Biochemist: What is the target, and where is its site?

Structural biologist: It is an Hpt domain-containing protein from Vibrio, and the binder, a nanobody, sits against its helices. Every structure and outcome here is a computed prediction, untested by experiment.

Biochemist: The target sequence is: MSSQSLPILDHTVLERIIEDTGREVLPLLFESYRAESSDWMNTINQAIVDKDTEQLEFGVHSLASTSLSLGVLALGHTARKIEHLCLAGKLDEAVTHHQHLVGLLHSSHQALEQFSNELGSDT

The starting nanobody, our first working design, is: QVQLQESGGGLVQAGGSLRLSCAASGIFDFLNIMAWYRQTPGKQRERIAIIILKTLKSYVDSVKGRFTISRDDAKNTMYLQMNSLIPEDTAVYYCNLIQFEDMGHEGFWGRGTQVTVSS

Computed backbone of the complex, before any changes:
Amino acid sequence: MSSQSLPILDHTVLERIIEDTGREVLPLLFESYRAESSDWMNTINQAIVDKDTEQLEFGVHSLASTSLSLGVLALGHTARKIEHLCLAGKLDEAVTHHQHLVGLLHSSHQALEQFSNELGSDT
Amino acid sequence: QVQLQESGGGLVQAGGSLRLSCAASGIFDFLNIMAWYRQTPGKQRERIAIIILKTLKSYVDSVKGRFTISRDDAKNTMYLQMNSLIPEDTAVYYCNLIQFEDMGHEGFWGRGTQVTVSS
């Protein structure tokens, strides 16, 4: 219930990354994250087609870990929820969250791009 | 905690090559940002090469085309291949790791390795 209302981004996590790496790294970080998160989503999509619970678990684990590390919060939490369902042997229930996960990927990429654009306007 | 160890530095003639290694020990669970910096006396450290997560590499103009950063995730090791070395490349070279964890990150530095390029 409360996890479904999580913000798309945790700006505090992103601002701490900027403090440690400089603003110039952020566009590169987002480009890399966009590529990697899309690759993990492709893995997830294929795992659902193949009904491969182990591959699904691996894909959502990787997506969740990468996303949460960068403060991509709603997507990361939803991926973690699917991972827990896979670990519990509940593949059918895990799959019911797939469409929501796909939507969050798109929203998250848009939010990261907007965050990056706002940093550019501060200079 | 994570410890970084550089190796491969030394004395080389201009035009020569060196390969630096940065081995990470300790827990290495998540994606990271890894970089090489260098520092000459009296100047601030300069980031010269960076690998972001696992797909993107970037270089400062002064080393582009001559230096190649790479990593071997199975060995938790980063490399810097330095070709066509010039005396201006003389510096202490440091590896840097920003290791991501759920909801955060932590940064680590190596002790540095001296590279000296003679004319």
């Amino acid at each position: 219930m409360s996890s479904q209302s999580l913000p798309i981004l945790d700006h505090t996590v992103l601002e701490r990354i900027i403090e440690d790496t400089g603003r110039e790294v952020l566009p590169l970080l987002f480009e890399s994250y966009r590529a990697e998160s899309s690759d993990w989503m492709n893995t997830i999509n294929q795992a659902i087609v193949d009904k491969d619970t182990e591959q699904l678990e691996f894909g959502v684990h990787s997506l969740a870990s990468t996303s949460l590390s960068l403060g991509v919060l709603a997507l990361g939490h939803t991926a973690r929820k699917i991972e827990h369902l896979c670990l519990a042997g509940k593949l059918d229930e895990a799959v019911t969250h797939h469409q929501h996960l796909v939507g969050l990927l798109h929203s998250s990429h848009q939010a990261l791009e907007q965050f990056s654009n706002e940093l550019g306007s501060d200079t | 905690q994570v410890q970084l160890q550089e190796s491969g530095g030394g004395l080389v003639q201009a035009g020569g090559s060196l390969r630096l290694s940065c081995a990470a020990s300790g827990i290495f669970d998540f994606l990271n940002i890894m970089a090489w910096y260098r520092q000459t006396p009296g100047k601030q450290r300069e980031r010269i090469a960076i690998i972001i997560l696992k797909t993107l590499k970037s270089y400062v103009d002064s080393v582009k085309g001559r230096f190649t950063i790479s990593r071997d995730d199975a060995k938790n090791t980063m490399y810097l291949q330095m070709n066509s070395l010039i005396p201006e490349d003389t510096a202490v070279y440091y590896c840097n790791l920003i290791q991501f964890e759920d909801m955060g990150h932590e940064g680590f530095w190596g002790r540095g390795t001296q590279v000296t390029v003679s004319s």

Numbering is sequential along each chain, and mutations are always the binder's. In CDR3, His105 touches target Arg16, Ile17 and Asp20, hydrogen-bonding to the last. Any binding benefit from His105Trp?

Structural biologist: None. It's a predicted liability, with no reliable pose. Histidine's fit and hydrogen bond may be hard to replace.

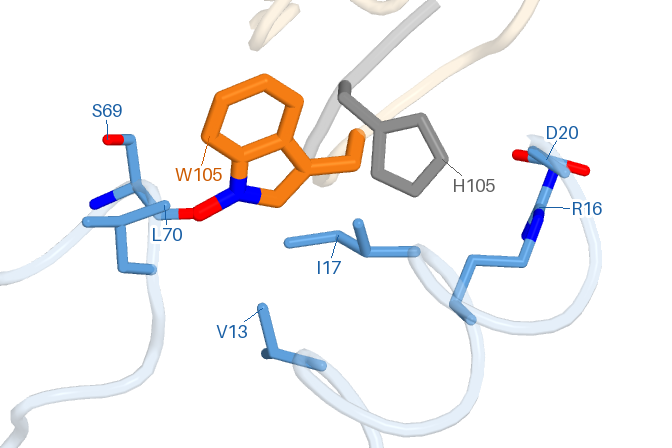
His105Trp, old side chain gray and new orange, with target Arg16, Ile17 and Asp20 in blue. These views use one predicted model apiece and draw its polar contacts as dashes; only those that persist from model to model count as bonds in the text.

Biochemist: CDR1's Phe30 has no steady contact, while CDR3's Ile98 rests on target Asp20 and Thr21. Would Phe30Ile/Ile98Val strengthen the grip?

Structural biologist: No, the modelled grip weakens and the pose is uncertain. Valine may lose packing, but either mutation could be responsible.

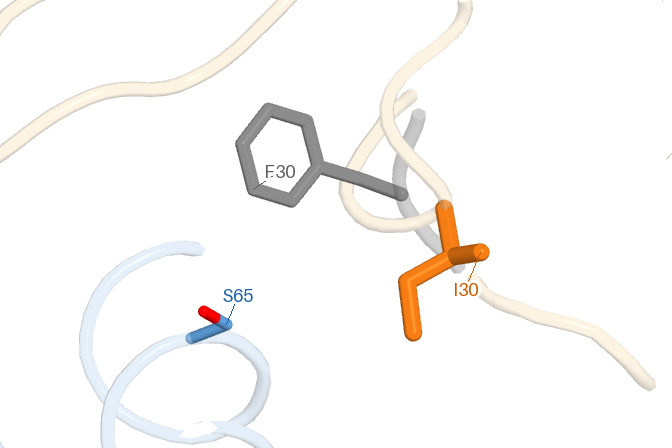
Phe30Ile near target Ser65.

Biochemist: CDR2's Leu56 lies against target Leu28 and Glu31. Does Leu56Tyr leave affinity intact?

Structural biologist: No, predicted affinity drops. Without a dependable pose, the contacts cannot say why.

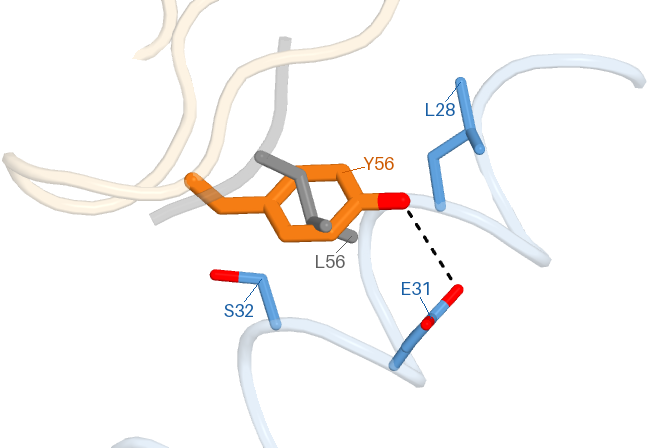
Leu56Tyr with target Leu28, Glu31 and Ser32.

Biochemist: CDR3's Phe100 meets target Ile17, Ser69 and Leu70. Changing it alongside Leu56, is Leu56Trp/Phe100Tyr a gain, a loss or no change?

Structural biologist: A large predicted loss, with no clear placement. A hydroxyl might suit that largely nonpolar patch poorly, though the tryptophan could also contribute.

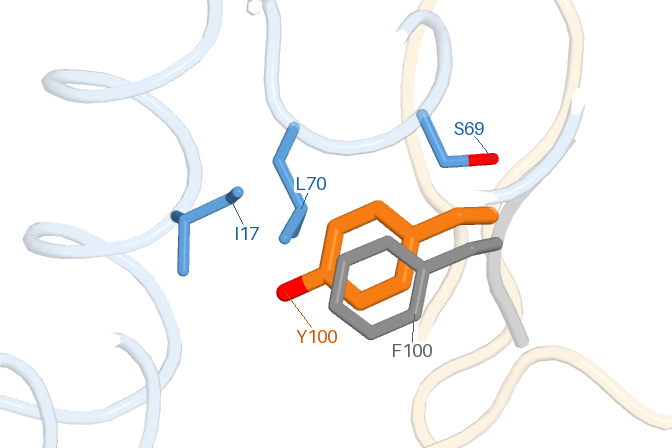
Phe100Tyr, overlaid on the earlier pose, with target Ile17, Ser69 and Leu70.

Biochemist: CDR2's Ile52 nestles against target Leu28 and Leu29. How does Ile52Gln change affinity?

Structural biologist: It is expected to lower it sharply. The pose is unresolved, but a long polar side chain probably fits badly against those leucines.

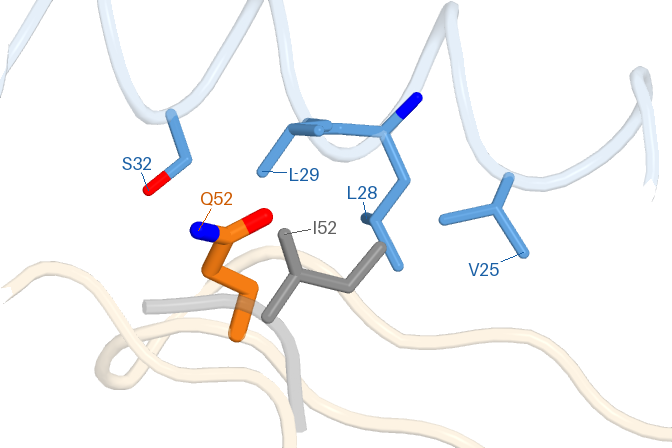
Ile52Gln beside target Val25, Leu28 and Leu29.

Biochemist: CDR1's Leu31 touches target Thr66, CDR2's Thr55 grazes target Ser32 and Glu36, and His105 bonds to target Asp20. Any benefit from Leu31Asn/Thr55Gln/His105Met?

Structural biologist: None. Computed binding worsens, and the placement is doubtful. Losing histidine again is a plausible cause, though not isolated here.

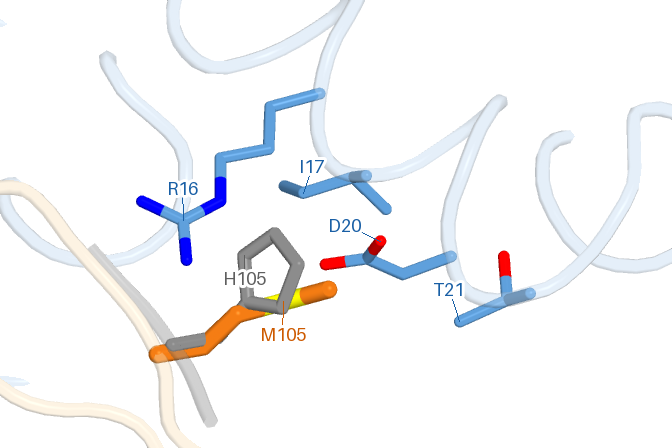
His105Met with target Arg16, Ile17 and Asp20.

Biochemist: Would Leu56Arg, replacing the leucine on target Leu28 and Glu31, strengthen the grip?

Structural biologist: No, predicted binding stays roughly level. Arginine forms a salt bridge with target Glu31 and a hydrogen bond with Ser32, perhaps just offsetting lost Leu28 packing. It isn't kept.

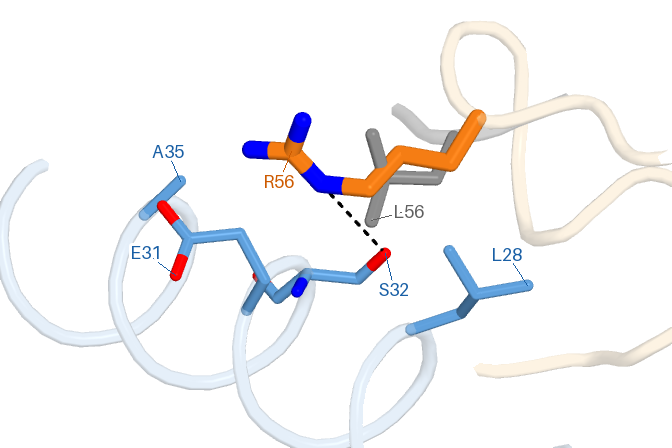
Leu56Arg beside target Leu28, Glu31 and Ser32.

Biochemist: CDR2's Ser58 brushes target Leu28, and CDR3's Gly104 skims target Arg16 and Ser69. Does Ser58Gly/Gly104Gln leave affinity intact?

Structural biologist: No, computed affinity falls, with no trustworthy pose. Such faint contacts explain little, but adding and removing glycines may alter loop shape.

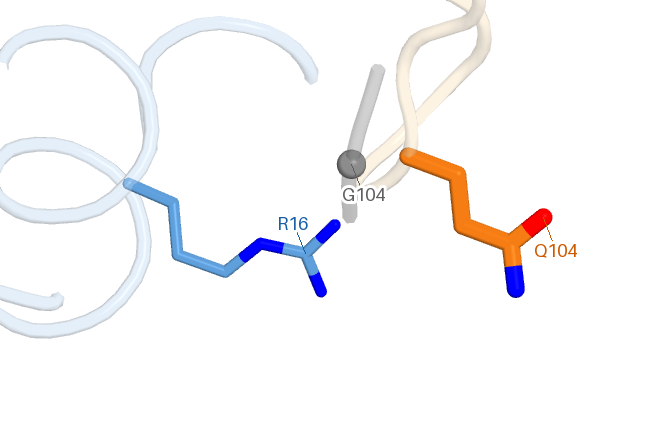
Gly104Gln near target Arg16.

Biochemist: Back to Ile52, on target Leu28 and Leu29. Gain, loss or no change from Ile52Val?

Structural biologist: Essentially no predicted change. Valine reaches both leucines, suggesting a compact branched residue suffices. The working design keeps isoleucine.

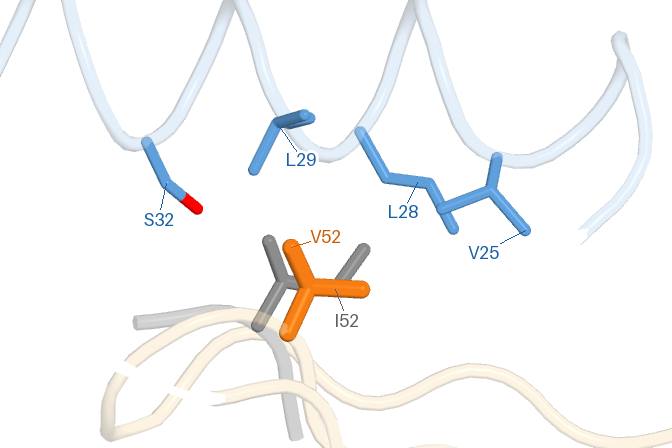
Ile52Val with target Val25, Leu28 and Leu29.

Biochemist: CDR2's Leu53 contacts target Leu29, Ser32 and Glu36, while Leu56 and Phe100 cover the patches around target Leu28 and Ile17. How does Leu53Ala/Leu56Ser/Phe100Lys change affinity?

Structural biologist: It is predicted to lower it. This mutant has no settled pose, possibly because it sheds so much hydrophobic packing at once.

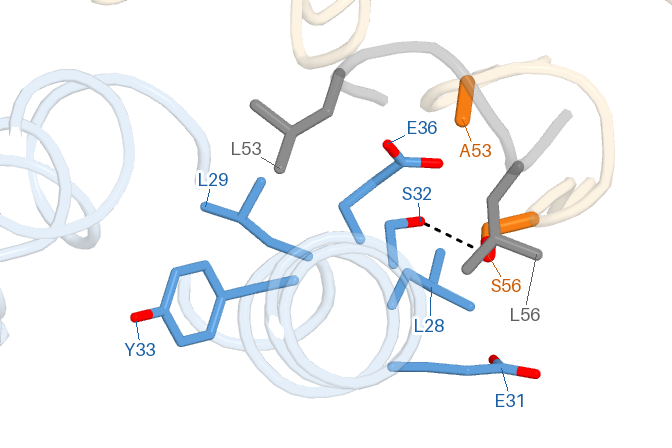
Leu56Ser and Leu53Ala with target Leu28, Leu29, Glu31 and Ser32.

Biochemist: Phe30 lacks a steady partner. Any benefit from Phe30Pro?

Structural biologist: Neither benefit nor harm is predicted. Proline makes no lasting contact either, which may explain the tolerance. It isn't adopted.

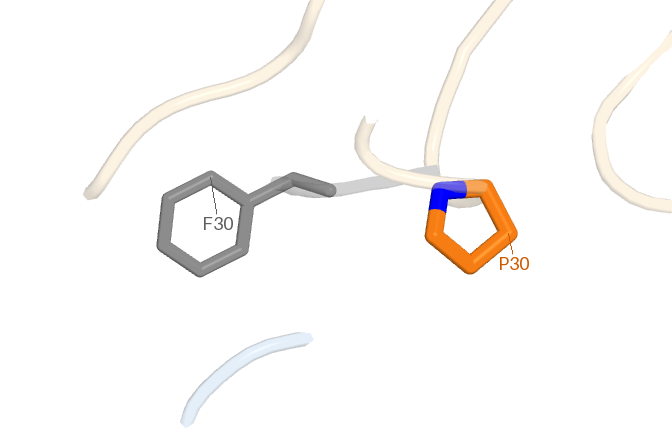
Phe30Pro, with the old binder overlaid on the new pose and no target residue close enough to draw.

Biochemist: Leu31 sits on target Thr66, Leu56 on target Leu28 and Glu31, and Ile98 on target Asp20 and Thr21. Would Leu31Arg/Leu56Phe/Ile98Tyr tighten the grip?

Structural biologist: No, modelled binding is about the same. Arg31 hydrogen-bonds to target Ser69, Tyr98 does so to target Asp20, and Phe56 retains leucine's partners. But CDR3 loses contacts with target Leu68 and Leu73, perhaps cancelling the gains. The working design is still the original.

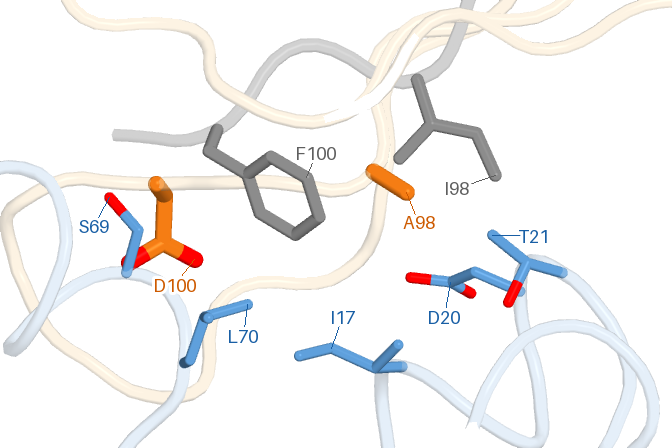
Phe100Asp and Ile98Ala with target Ile17, Asp20, Thr21 and Leu70.

Biochemist: Just before that mutant in the sequence comes Leu31Ser/Ile98Ala/Phe100Asp, replacing the residues on target Thr66, Thr21 and Ile17, respectively. Gain, loss or no change?

Structural biologist: A large predicted loss, without a reliable pose. It probably strips packing and puts a charge against nonpolar surface, whereas Leu31Arg/Leu56Phe/Ile98Tyr keeps substantial side chains in place.

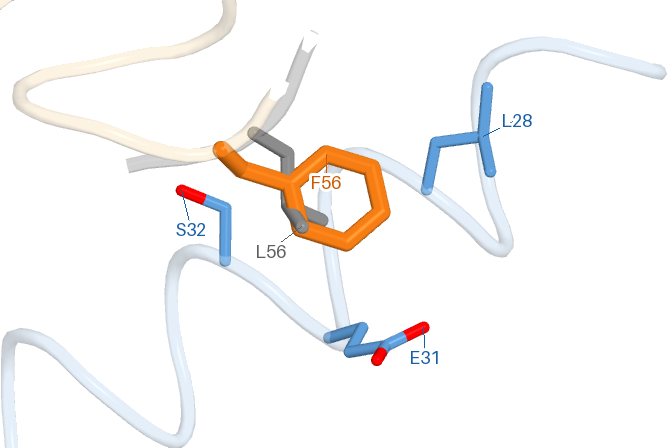
Leu56Phe with target Leu28, Glu31 and Ser32.

Biochemist: CDR2's Lys54 only just reaches target Glu36. CDR3's Asp102 touches target Leu68 and salt-bridges to Arg80. Gain, loss or no change from Lys54Arg/Asp102Glu?

Structural biologist: A predicted gain, making this the working design. Arg54 packs against target Glu36 and forms a salt bridge, while Glu102 keeps target Leu68 but loses the Arg80 bridge. The new ion pair may be responsible, but neither mutation is tested alone.

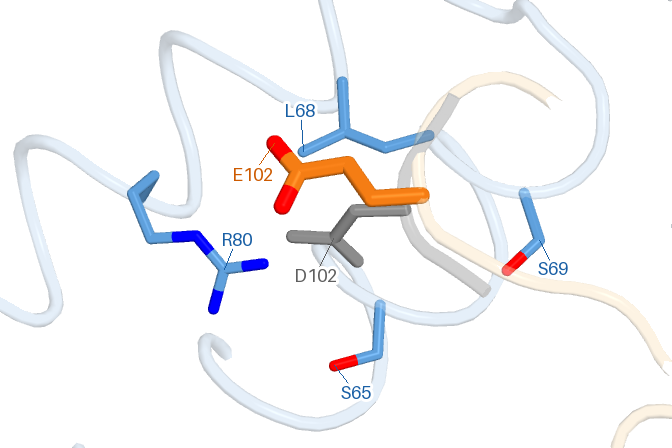
Asp102Glu with target Ser65, Leu68 and Arg80.

Biochemist: Leu53 now rests only on target Ser32. How does Leu53Trp change affinity?

Structural biologist: It raises predicted affinity and is carried forward. Tryptophan spans target Leu29, Ser32, Tyr33, Glu36, Thr66 and Leu70, probably filling space that leucine leaves open, although Arg54 loses its packing against target Glu36.

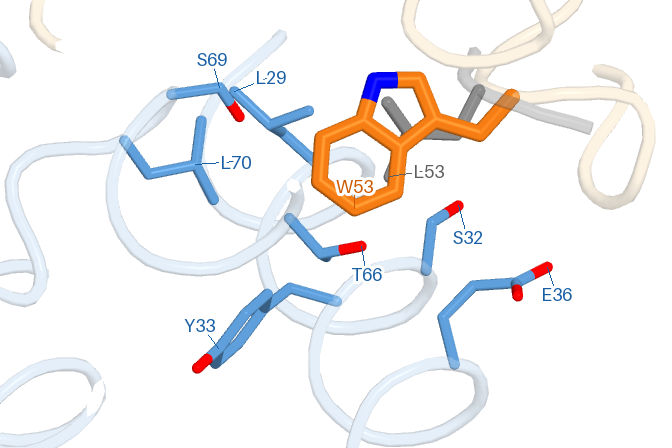
Leu53Trp among target Leu29, Ser32, Tyr33, Glu36, Thr66 and Leu70.

Biochemist: Leu56 still lies on target Leu28 and Glu31. Any benefit from Leu56Asn?

Structural biologist: Yes, a predicted benefit, so it stays. Asparagine hydrogen-bonds to target Ser32 and the backbone of Leu28, and binder Phe30 now touches target Glu36. The short amide seems to have the right reach for this helix.

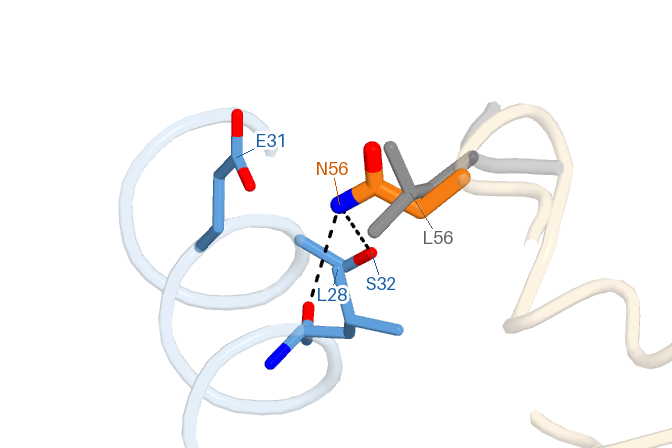
Leu56Asn beside target Leu28, Glu31 and Ser32.

Biochemist: Ile52 contacts target Leu28 and Leu29. In CDR3, Met103 touches target Asp10, Val13, Leu68 and Leu73, with a backbone hydrogen bond to Leu68, while Gly107 has no steady partner. Would Ile52Thr/Met103Tyr/Gly107Ile strengthen the grip?

Structural biologist: Yes, modelled binding strengthens, and all three are kept. Thr52 holds target Leu28 and hydrogen-bonds to Ser32, Ile107 reaches target Asp20, and Tyr103 merely grazes target Arg16 and Leu68. Trp53 gains a hydrogen bond to target Glu36 but leaves Tyr33, Thr66 and Leu70. The additions apparently outweigh the losses, though no single mutation can take credit.

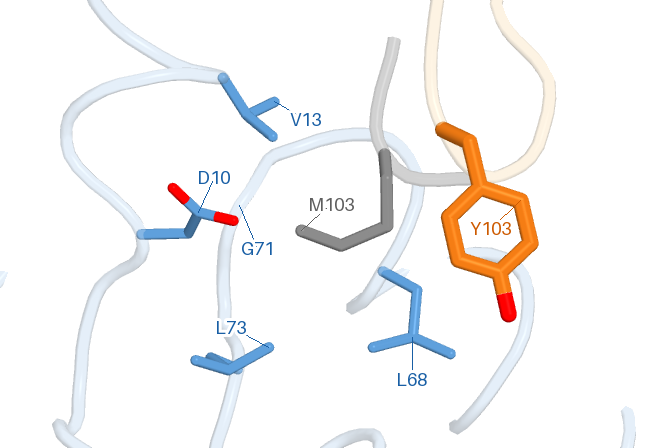
Met103Tyr with target Asp10, Val13, Leu68 and Leu73.

Biochemist: Which design is best overall?

Structural biologist: That last mutant, predicted to bind far better than the start, with a confidently modelled interface. It carries Ile52Thr/Leu53Trp/Lys54Arg/Leu56Asn/Asp102Glu/Met103Tyr/Gly107Ile.

Its sequence is: QVQLQESGGGLVQAGGSLRLSCAASGIFDFLNIMAWYRQTPGKQRERIAIITWRTNKSYVDSVKGRFTISRDDAKNTMYLQMNSLIPEDTAVYYCNLIQFEEYGHEIFWGRGTQVTVSS

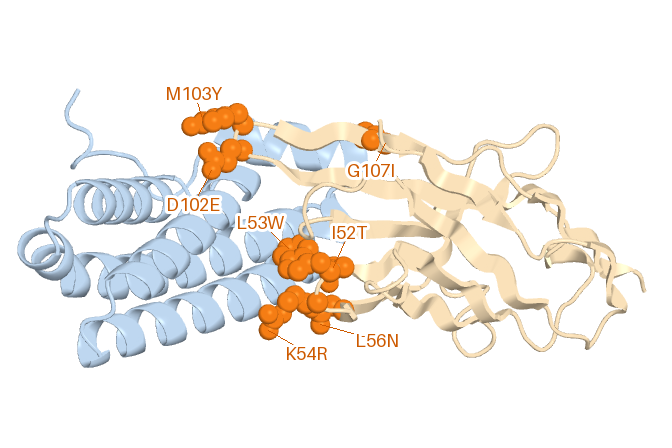
The final complex, target pale blue and binder pale orange, with changed side chains as orange spheres.

Biochemist: So what does this target want from a binder?

Structural biologist: The predictions favor a CDR2 that combines packing with polar bonds along the target helix around Ser32. That means a compact branched residue at binder position 52, tryptophan at 53 against target Leu29 and Glu36, and a short hydrogen-bonding amide at 56. Arginine at 54 pairs with target Glu36 and Asp39 in the final model.

Elsewhere, they favor keeping Phe100 on target Ile17 and Leu70, His105 bonded to target Asp20, and substantial side chains at 31 and 98, although the evidence for 31, 98 and 100 comes only from combined mutations. An acid at 102 suits target Arg80, a bridge that reappears in the final complex. Framework Arg47, paired with target Glu24, and Ile50, on target Val25, persist but are never varied.

The predictions argue against glutamine at 52, tyrosine at 56, tryptophan at 105, and stripping several hydrophobic contacts at once.